The target was a protein designated Repressor, of which the sequence shown may be a single domain.

Target sequence: MRKLTTSDRIKQIMSERNLKQVDILEMSKPFQKEFNIKLGKSALSQYVNGVQAPDDKKIFLLSKTLNVSEPWLMGYEVERERKEITEPTTQEETIDLKDVLNRTVAFDGHTLDDNDAELIKSLLENMVKNKD

Starting minibinder sequence: SELERRAREGVEELERIGAPEGVRIAEKLIRSKFRLARGYSPRQRRIIAEFALQDVLSIVRYYRRRAARQ

Co-folded model of the target and the binder:
Amino acid sequence: MRKLTTSDRIKQIMSERNLKQVDILEMSKPFQKEFNIKLGKSALSQYVNGVQAPDDKKIFLLSKTLNVSEPWLMGYEVERERKEITEPTTQEETIDLKDVLNRTVAFDGHTLDDNDAELIKSLLENMVKNKD
Amino acid sequence: SELERRAREGVEELERIGAPEGVRIAEKLIRSKFRLARGYSPRQRRIIAEFALQDVLSIVRYYRRRAARQ
């Protein structure tokens, strides 16, 4: 379950990295353009102050802007750091990620195309298994 | 029904190793990414998928480390 809010997480990042809201807005601009997601001063202020929670687009934008995992930013107790996909570590994976993705992809059907889903599965399998 | 059976088997296995909360978080995340990707090109969908994968790994790392501390 979520223990904290997105507001709590953003404030933590701002304090740790000595960032103001204007800094976050500037940092987000390349990603706003890349994904056609808008983020304004008023909206960011609402998220920081806990007036409104970001929707799926905004949480994605902020997670990418701040380079933290999205579920951590949402307030879940999970790892904050995102790892590059290119380096599997067999000692750190105890969950069968292939089964998780297959179950979820099959439920929703079509938001990612079949090529994207297969790419995700292949990357996860390589990261779980030791390949030499 | 085949889909539901596979999902149940996956959940049961993860519960046996103590990670059912991690599965629920990962499922919610993946569903959110599927919903988000609907409005994007195939290239952008791949970027969103790779981002989702990194986030799933953050969940996996947490629960593996938590299990190792037991």

All structures and binding outcomes described here were predicted by computation, and none was measured.

## Step 1: L3Y

L3Y left predicted binding to the target essentially unchanged. Position 3 lay in the binder's first helix, where neither leucine nor tyrosine held a lasting contact with the target. The pose shifted, but the added ring found no partner, and the starting design remained the running best.

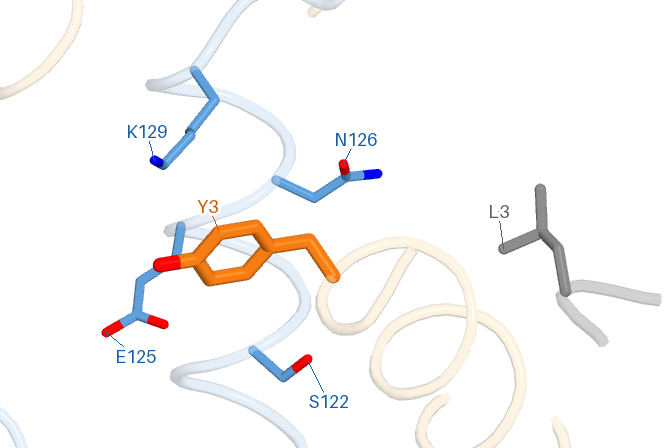
L3Y near target S122, E125, N126 and K129, with the old binder overlaid on the new pose, the old side chain gray, the new one orange and target residues blue. In every panel, a dashed line is a polar contact in that particular model; the text follows the consensus of the predictions, so the two can differ.

## Step 2: R6Y

For predicted binding, R6Y was inconsequential, and it was not kept. Neither residue at this helix 1 position engaged the target consistently. As the pose moved, binder I30 came to rest against target L123, while binder K28 lost its hydrogen bond to target Y76.

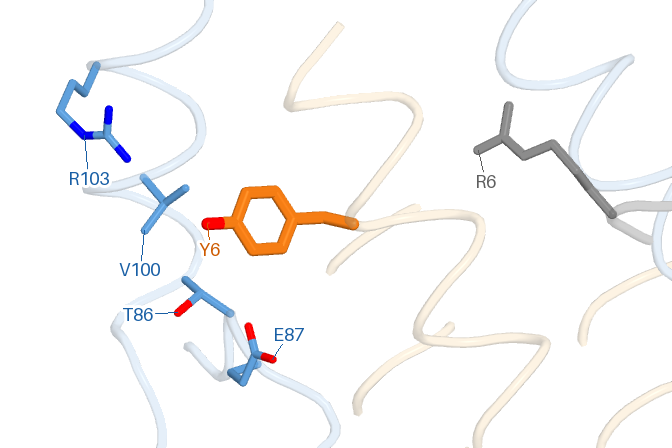
R6Y, with target T86, E87, V100 and R103.

## Step 3: R45K

With R45K, the binder was predicted to hold the target much as the running best did. The replacement preserved a positive charge in helix 3, where neither side chain had a stable target partner despite a change in pose. R45 was retained.

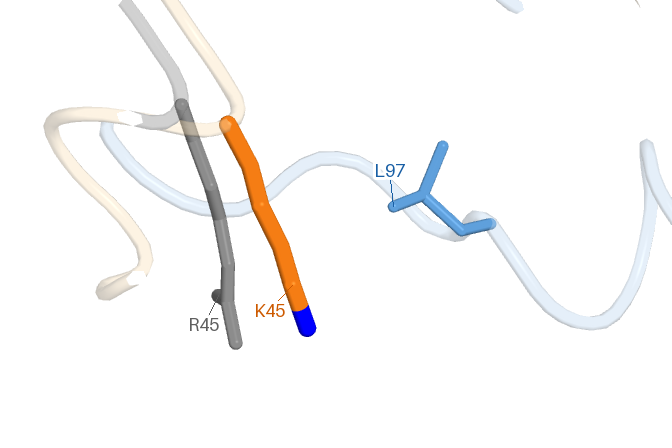
R45K, with target L97.

## Step 4: S58A

The model indicated that S58A strengthened the interface, and this variant became the running best. In helix 3, the serine had lain against target E79 and hydrogen-bonded to the backbone of target E81. Alanine gave up that bond but stayed against E79 and formed a backbone-to-backbone hydrogen bond with it. In the adjusted pose, binder R61 also met E79.

Removing the hydroxyl may have let the helix sit more snugly against this target loop, and alanine also favors helical structure more than serine does. Binder I30 gained contact with target L123 and binder K28 lost its bond to target Y76, but the same exchange had brought no benefit in step 2.

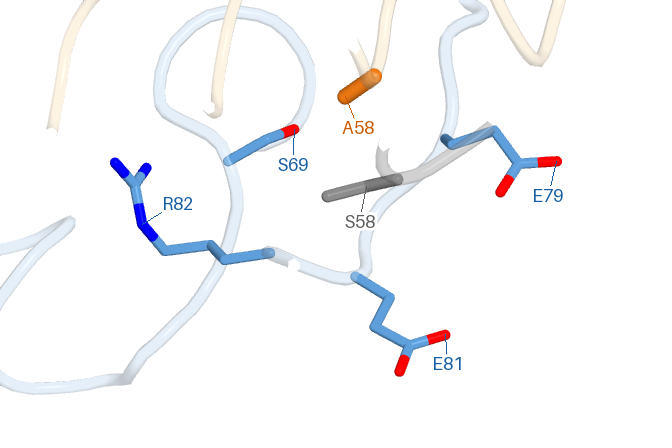
S58A, with target S69, E79, E81 and R82.

## Step 5: F51T

Predicted affinity improved after F51T, which was carried forward with S58A as the running best. The phenylalanine in helix 3 had contacted target F60, S63, K64 and R82, and its backbone had hydrogen-bonded to R82. Threonine kept only the packing against F60 and R82. The binder resettled, bringing its I25 against target P71, while its I30 left target L123, its Q54 lost a hydrogen bond to target R82, and its D55 stopped packing against target E70.

The contacts, mostly losses, did not readily explain the gain. One possibility is that the smaller side chain relieved crowding and eased the close approach of the two acids, binder D55 and target E70.

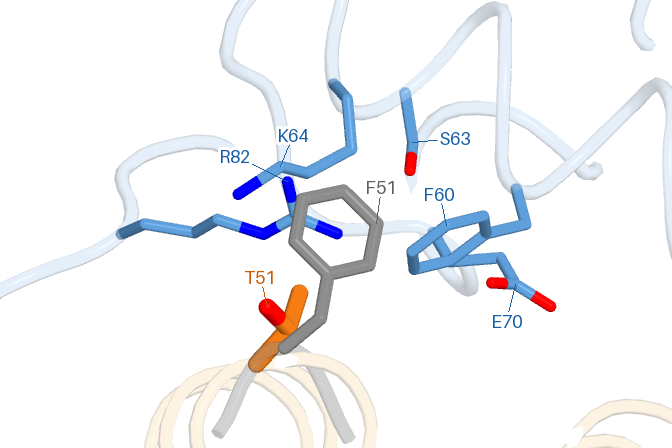
F51T, with target F60, S63, K64, E70 and R82.

## Step 6: S32R

The S32R variant was judged neutral for modelled binding and was set aside. In helix 2, serine had hydrogen-bonded to target D56, whereas arginine formed a salt bridge with it and lay against both D56 and target M74. The accompanying movement restored the contact between binder I30 and target L123 but brought binder K33 near the like charge of target R82. That repulsion, or the cost of ordering a long side chain, may have offset the new ion pair.

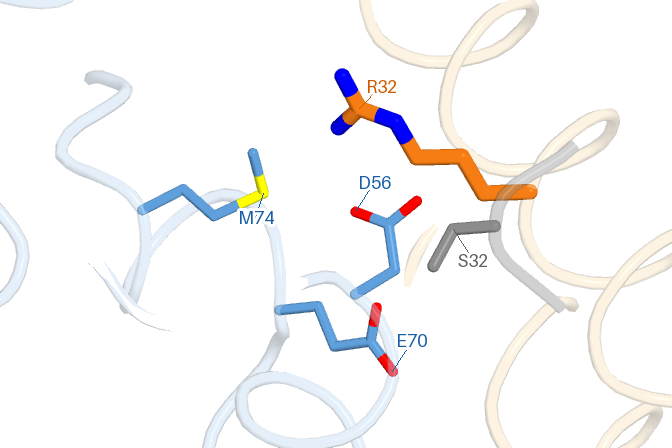
S32R, with target D56, E70 and M74.

## Step 7: E50R

E50R left computed binding about where it had been and was not adopted. In the running best, this helix 3 glutamate had no persistent contact, and arginine only grazed target I85. The altered pose placed binder V11 against target K121 and binder R31 against target L112. Neither residue at position 50 formed a salt bridge, which probably explained why reversing the charge mattered so little.

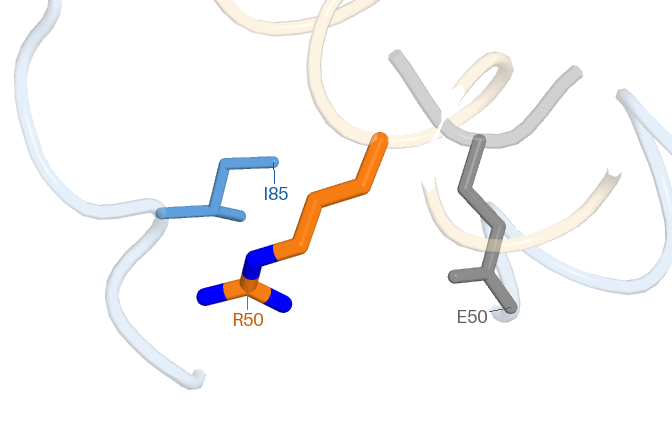
E50R, with target I85.

## Step 8: I47T

For modelled binding, I47T made no appreciable difference, so isoleucine stayed. Both residues at this helix 3 position rested on target F35, and the shifted pose added contact between binder T51 and target K64. Threonine shares isoleucine's branched shape and has a methyl group, which apparently sufficed against the aromatic ring.

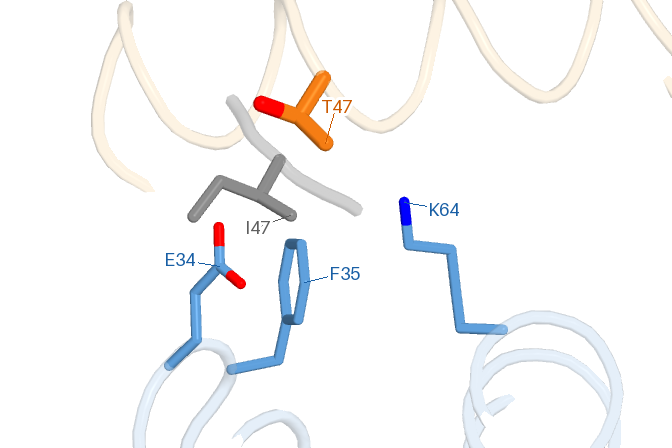
I47T, with target E34, F35 and K64.

## Step 9: F34Y

The binder carrying F34Y was expected to bind about as tightly as the running best, which it did not displace. Phenylalanine in helix 2 had leaned on target M127, but after the pose moved, the more polar tyrosine had no regular partner. The M127 contact therefore appeared to contribute little.

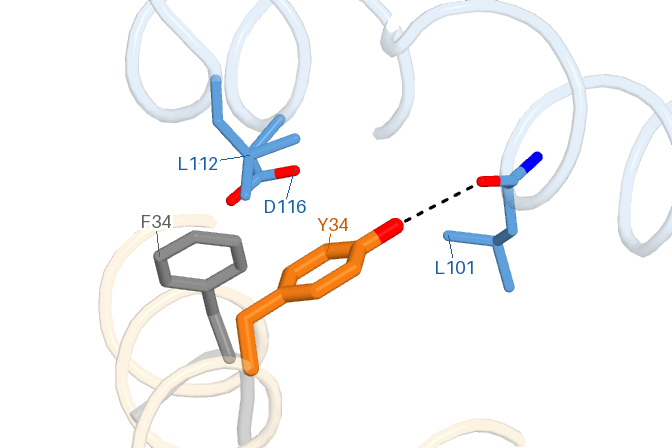
F34Y, with target L101, L112 and D116.

## Step 10: E9F

According to the model, E9F left the interface about as strong as before, and it was dropped. The pose changed, but neither glutamate nor phenylalanine at this helix 1 site made sustained contact, so the extra hydrophobic surface seemingly went unused.

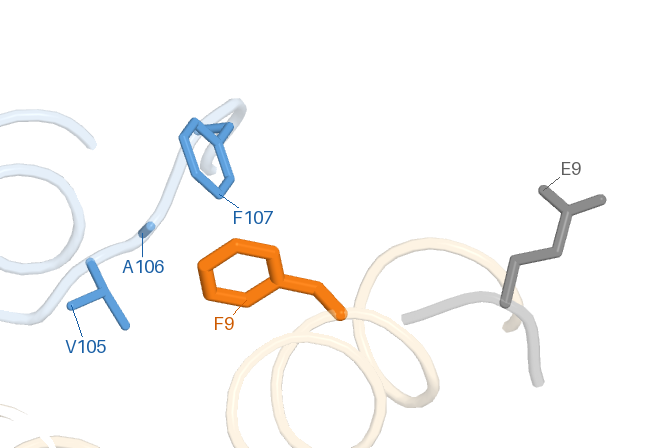
E9F, with target V105, A106 and F107.

## Step 11: I30K

Predicted affinity fell sharply after I30K, and the replacement was rejected. The helix 2 isoleucine had only brushed target L124 and M127, yet the lysine variant could not be placed reliably on the target. Such light contacts did not account for so large a loss. A charge may have been poorly tolerated beside these nonpolar residues, or isoleucine may have supported the binder's own fold.

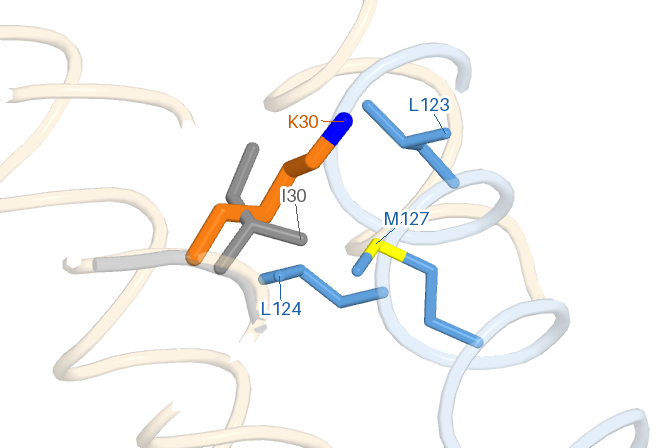
I30K laid onto the earlier design's pose, with target L123, L124 and M127.

## Step 12: L3P

The L3P variant was rated neutral for predicted binding and was not retained. The pose shifted, but proline, like leucine and tyrosine before it, formed no durable target contact. Proline usually disrupts helices, and its location in the first turn of helix 1 probably made it tolerable.

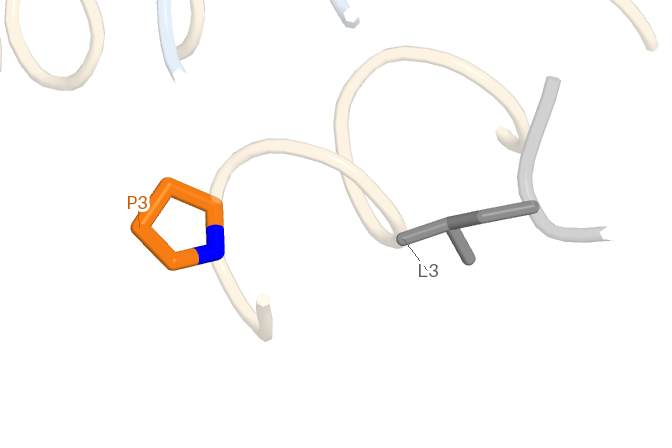
L3P, with no target residue near enough to be drawn.

## Step 13: Q44V

Q44V greatly weakened predicted binding, and glutamine was kept. In helix 3, Q44 had hydrogen-bonded to the backbone of target E34 and lain against target F35. With valine, no dependable binding arrangement emerged. Valine is shorter and its side chain cannot form hydrogen bonds, so the replacement plausibly removed an anchor, although its lower preference for helices could also have contributed.

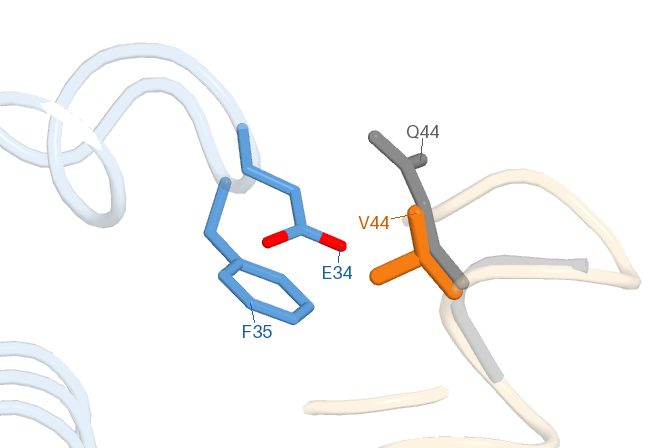
Q44V laid onto the earlier design's pose, with target E34 and F35.

## Step 14: F34L

For computed binding, F34L was of little consequence, and the running best stood. As with tyrosine, the pose moved and position 34 lost its contact with target M127. Similar results from an aromatic and an aliphatic replacement supported the inference that this contact was dispensable.

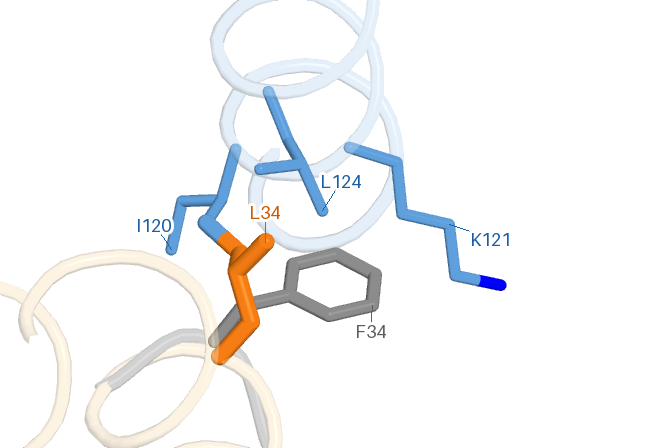
F34L, with target I120, K121 and L124.

## Step 15: I17Y

With I17Y, the binder was predicted to bind much like the running best, and the change was not taken up. Isoleucine in helix 1 had made glancing contact with target V105, whereas tyrosine maintained none. The repositioned binder set its I30 against target L123 and its K33 against target M127, without evident net benefit.

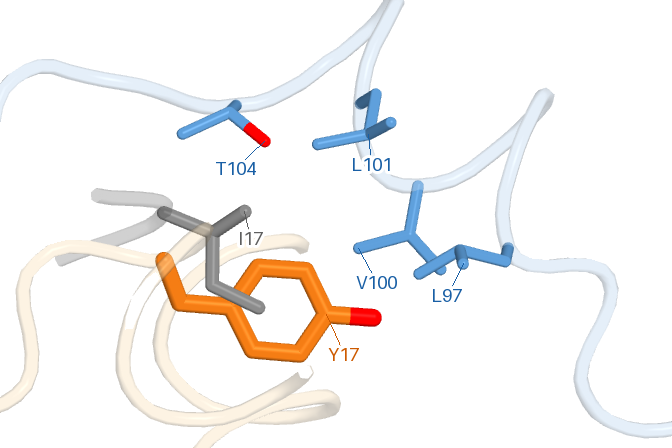
I17Y, with target L97, V100, L101 and T104.

## Step 16: E13K

The model found the interface about equally strong after E13K, so E13 remained. This helix 1 glutamate had rested against target L101, a contact that lysine did not reproduce in the new pose. Leucine offers no charge to pair with, which may explain the indifference to charge reversal.

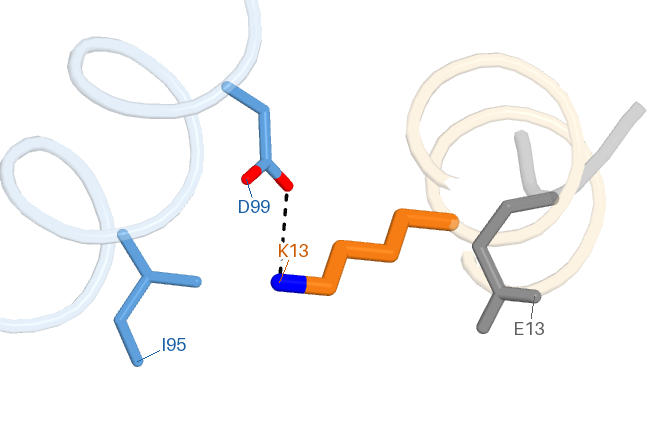
E13K, with target I95 and D99.

## Step 17: G10A

The G10A variant was classed as neutral for predicted binding and was not carried forward. Although the pose shifted, neither residue at this helix 1 position kept contact with the target. Any helix stabilization from alanine was not reflected in the outcome.

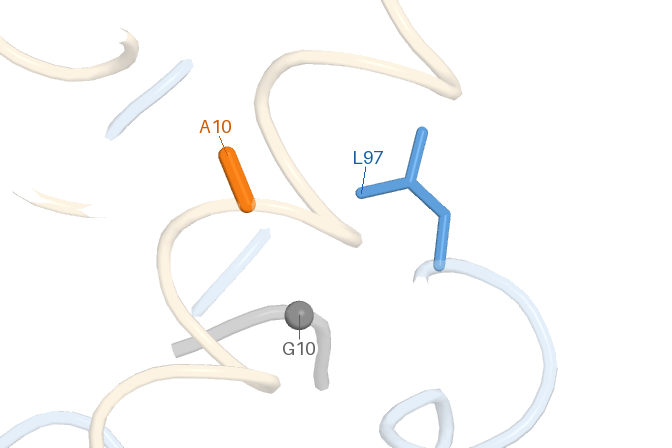
G10A, with target L97.

## The resulting design

The overall best design combined S58A and F51T. It was predicted to bind far better than the starting design, and its interface was modelled with confidence.

Final sequence: SELERRAREGVEELERIGAPEGVRIAEKLIRSKFRLARGYSPRQRRIIAETALQDVLAIVRYYRRRAARQ

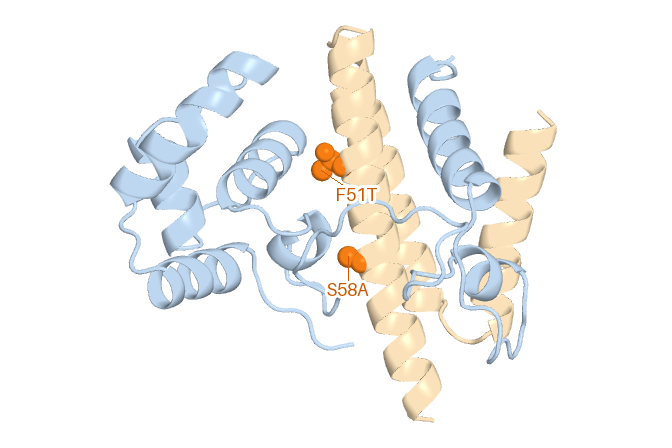
The whole final complex, with the target pale blue, the binder pale orange and the side chains changed by F51T and S58A as orange spheres.

## What the predictions favored

The predictions favored an interface carried by binder helices 2 and 3 and the loop between them. Nonpolar and aromatic side chains covered two target regions: binder L36, Y40, I47 and I48 lay around target F35 and F60, while binder I25, L29, I59 and Y62 lay around target P71, Y76 and V78. Basic side chains matched the target's acids, with binder K33 pairing with E70, binder R35 with D56, and binder R61 and R65 with E79. Of these binder positions only 47 was varied, and it accepted threonine, so the other preferences were inferred from the modelled structure alone.

Both predicted gains came from smaller side chains in helix 3: alanine at 58, against target E79, and threonine at 51, against target F60 and R82. Binder position 32 accepted serine or arginine as a polar partner for target D56. The replacements tried in helix 1 and at binder positions 34, 45 and 50 offered no advantage. Above all, the predictions favored keeping a nonpolar residue at binder position 30 and a glutamine at 44 able to reach the backbone of target E34, and avoiding lysine at the former and valine at the latter.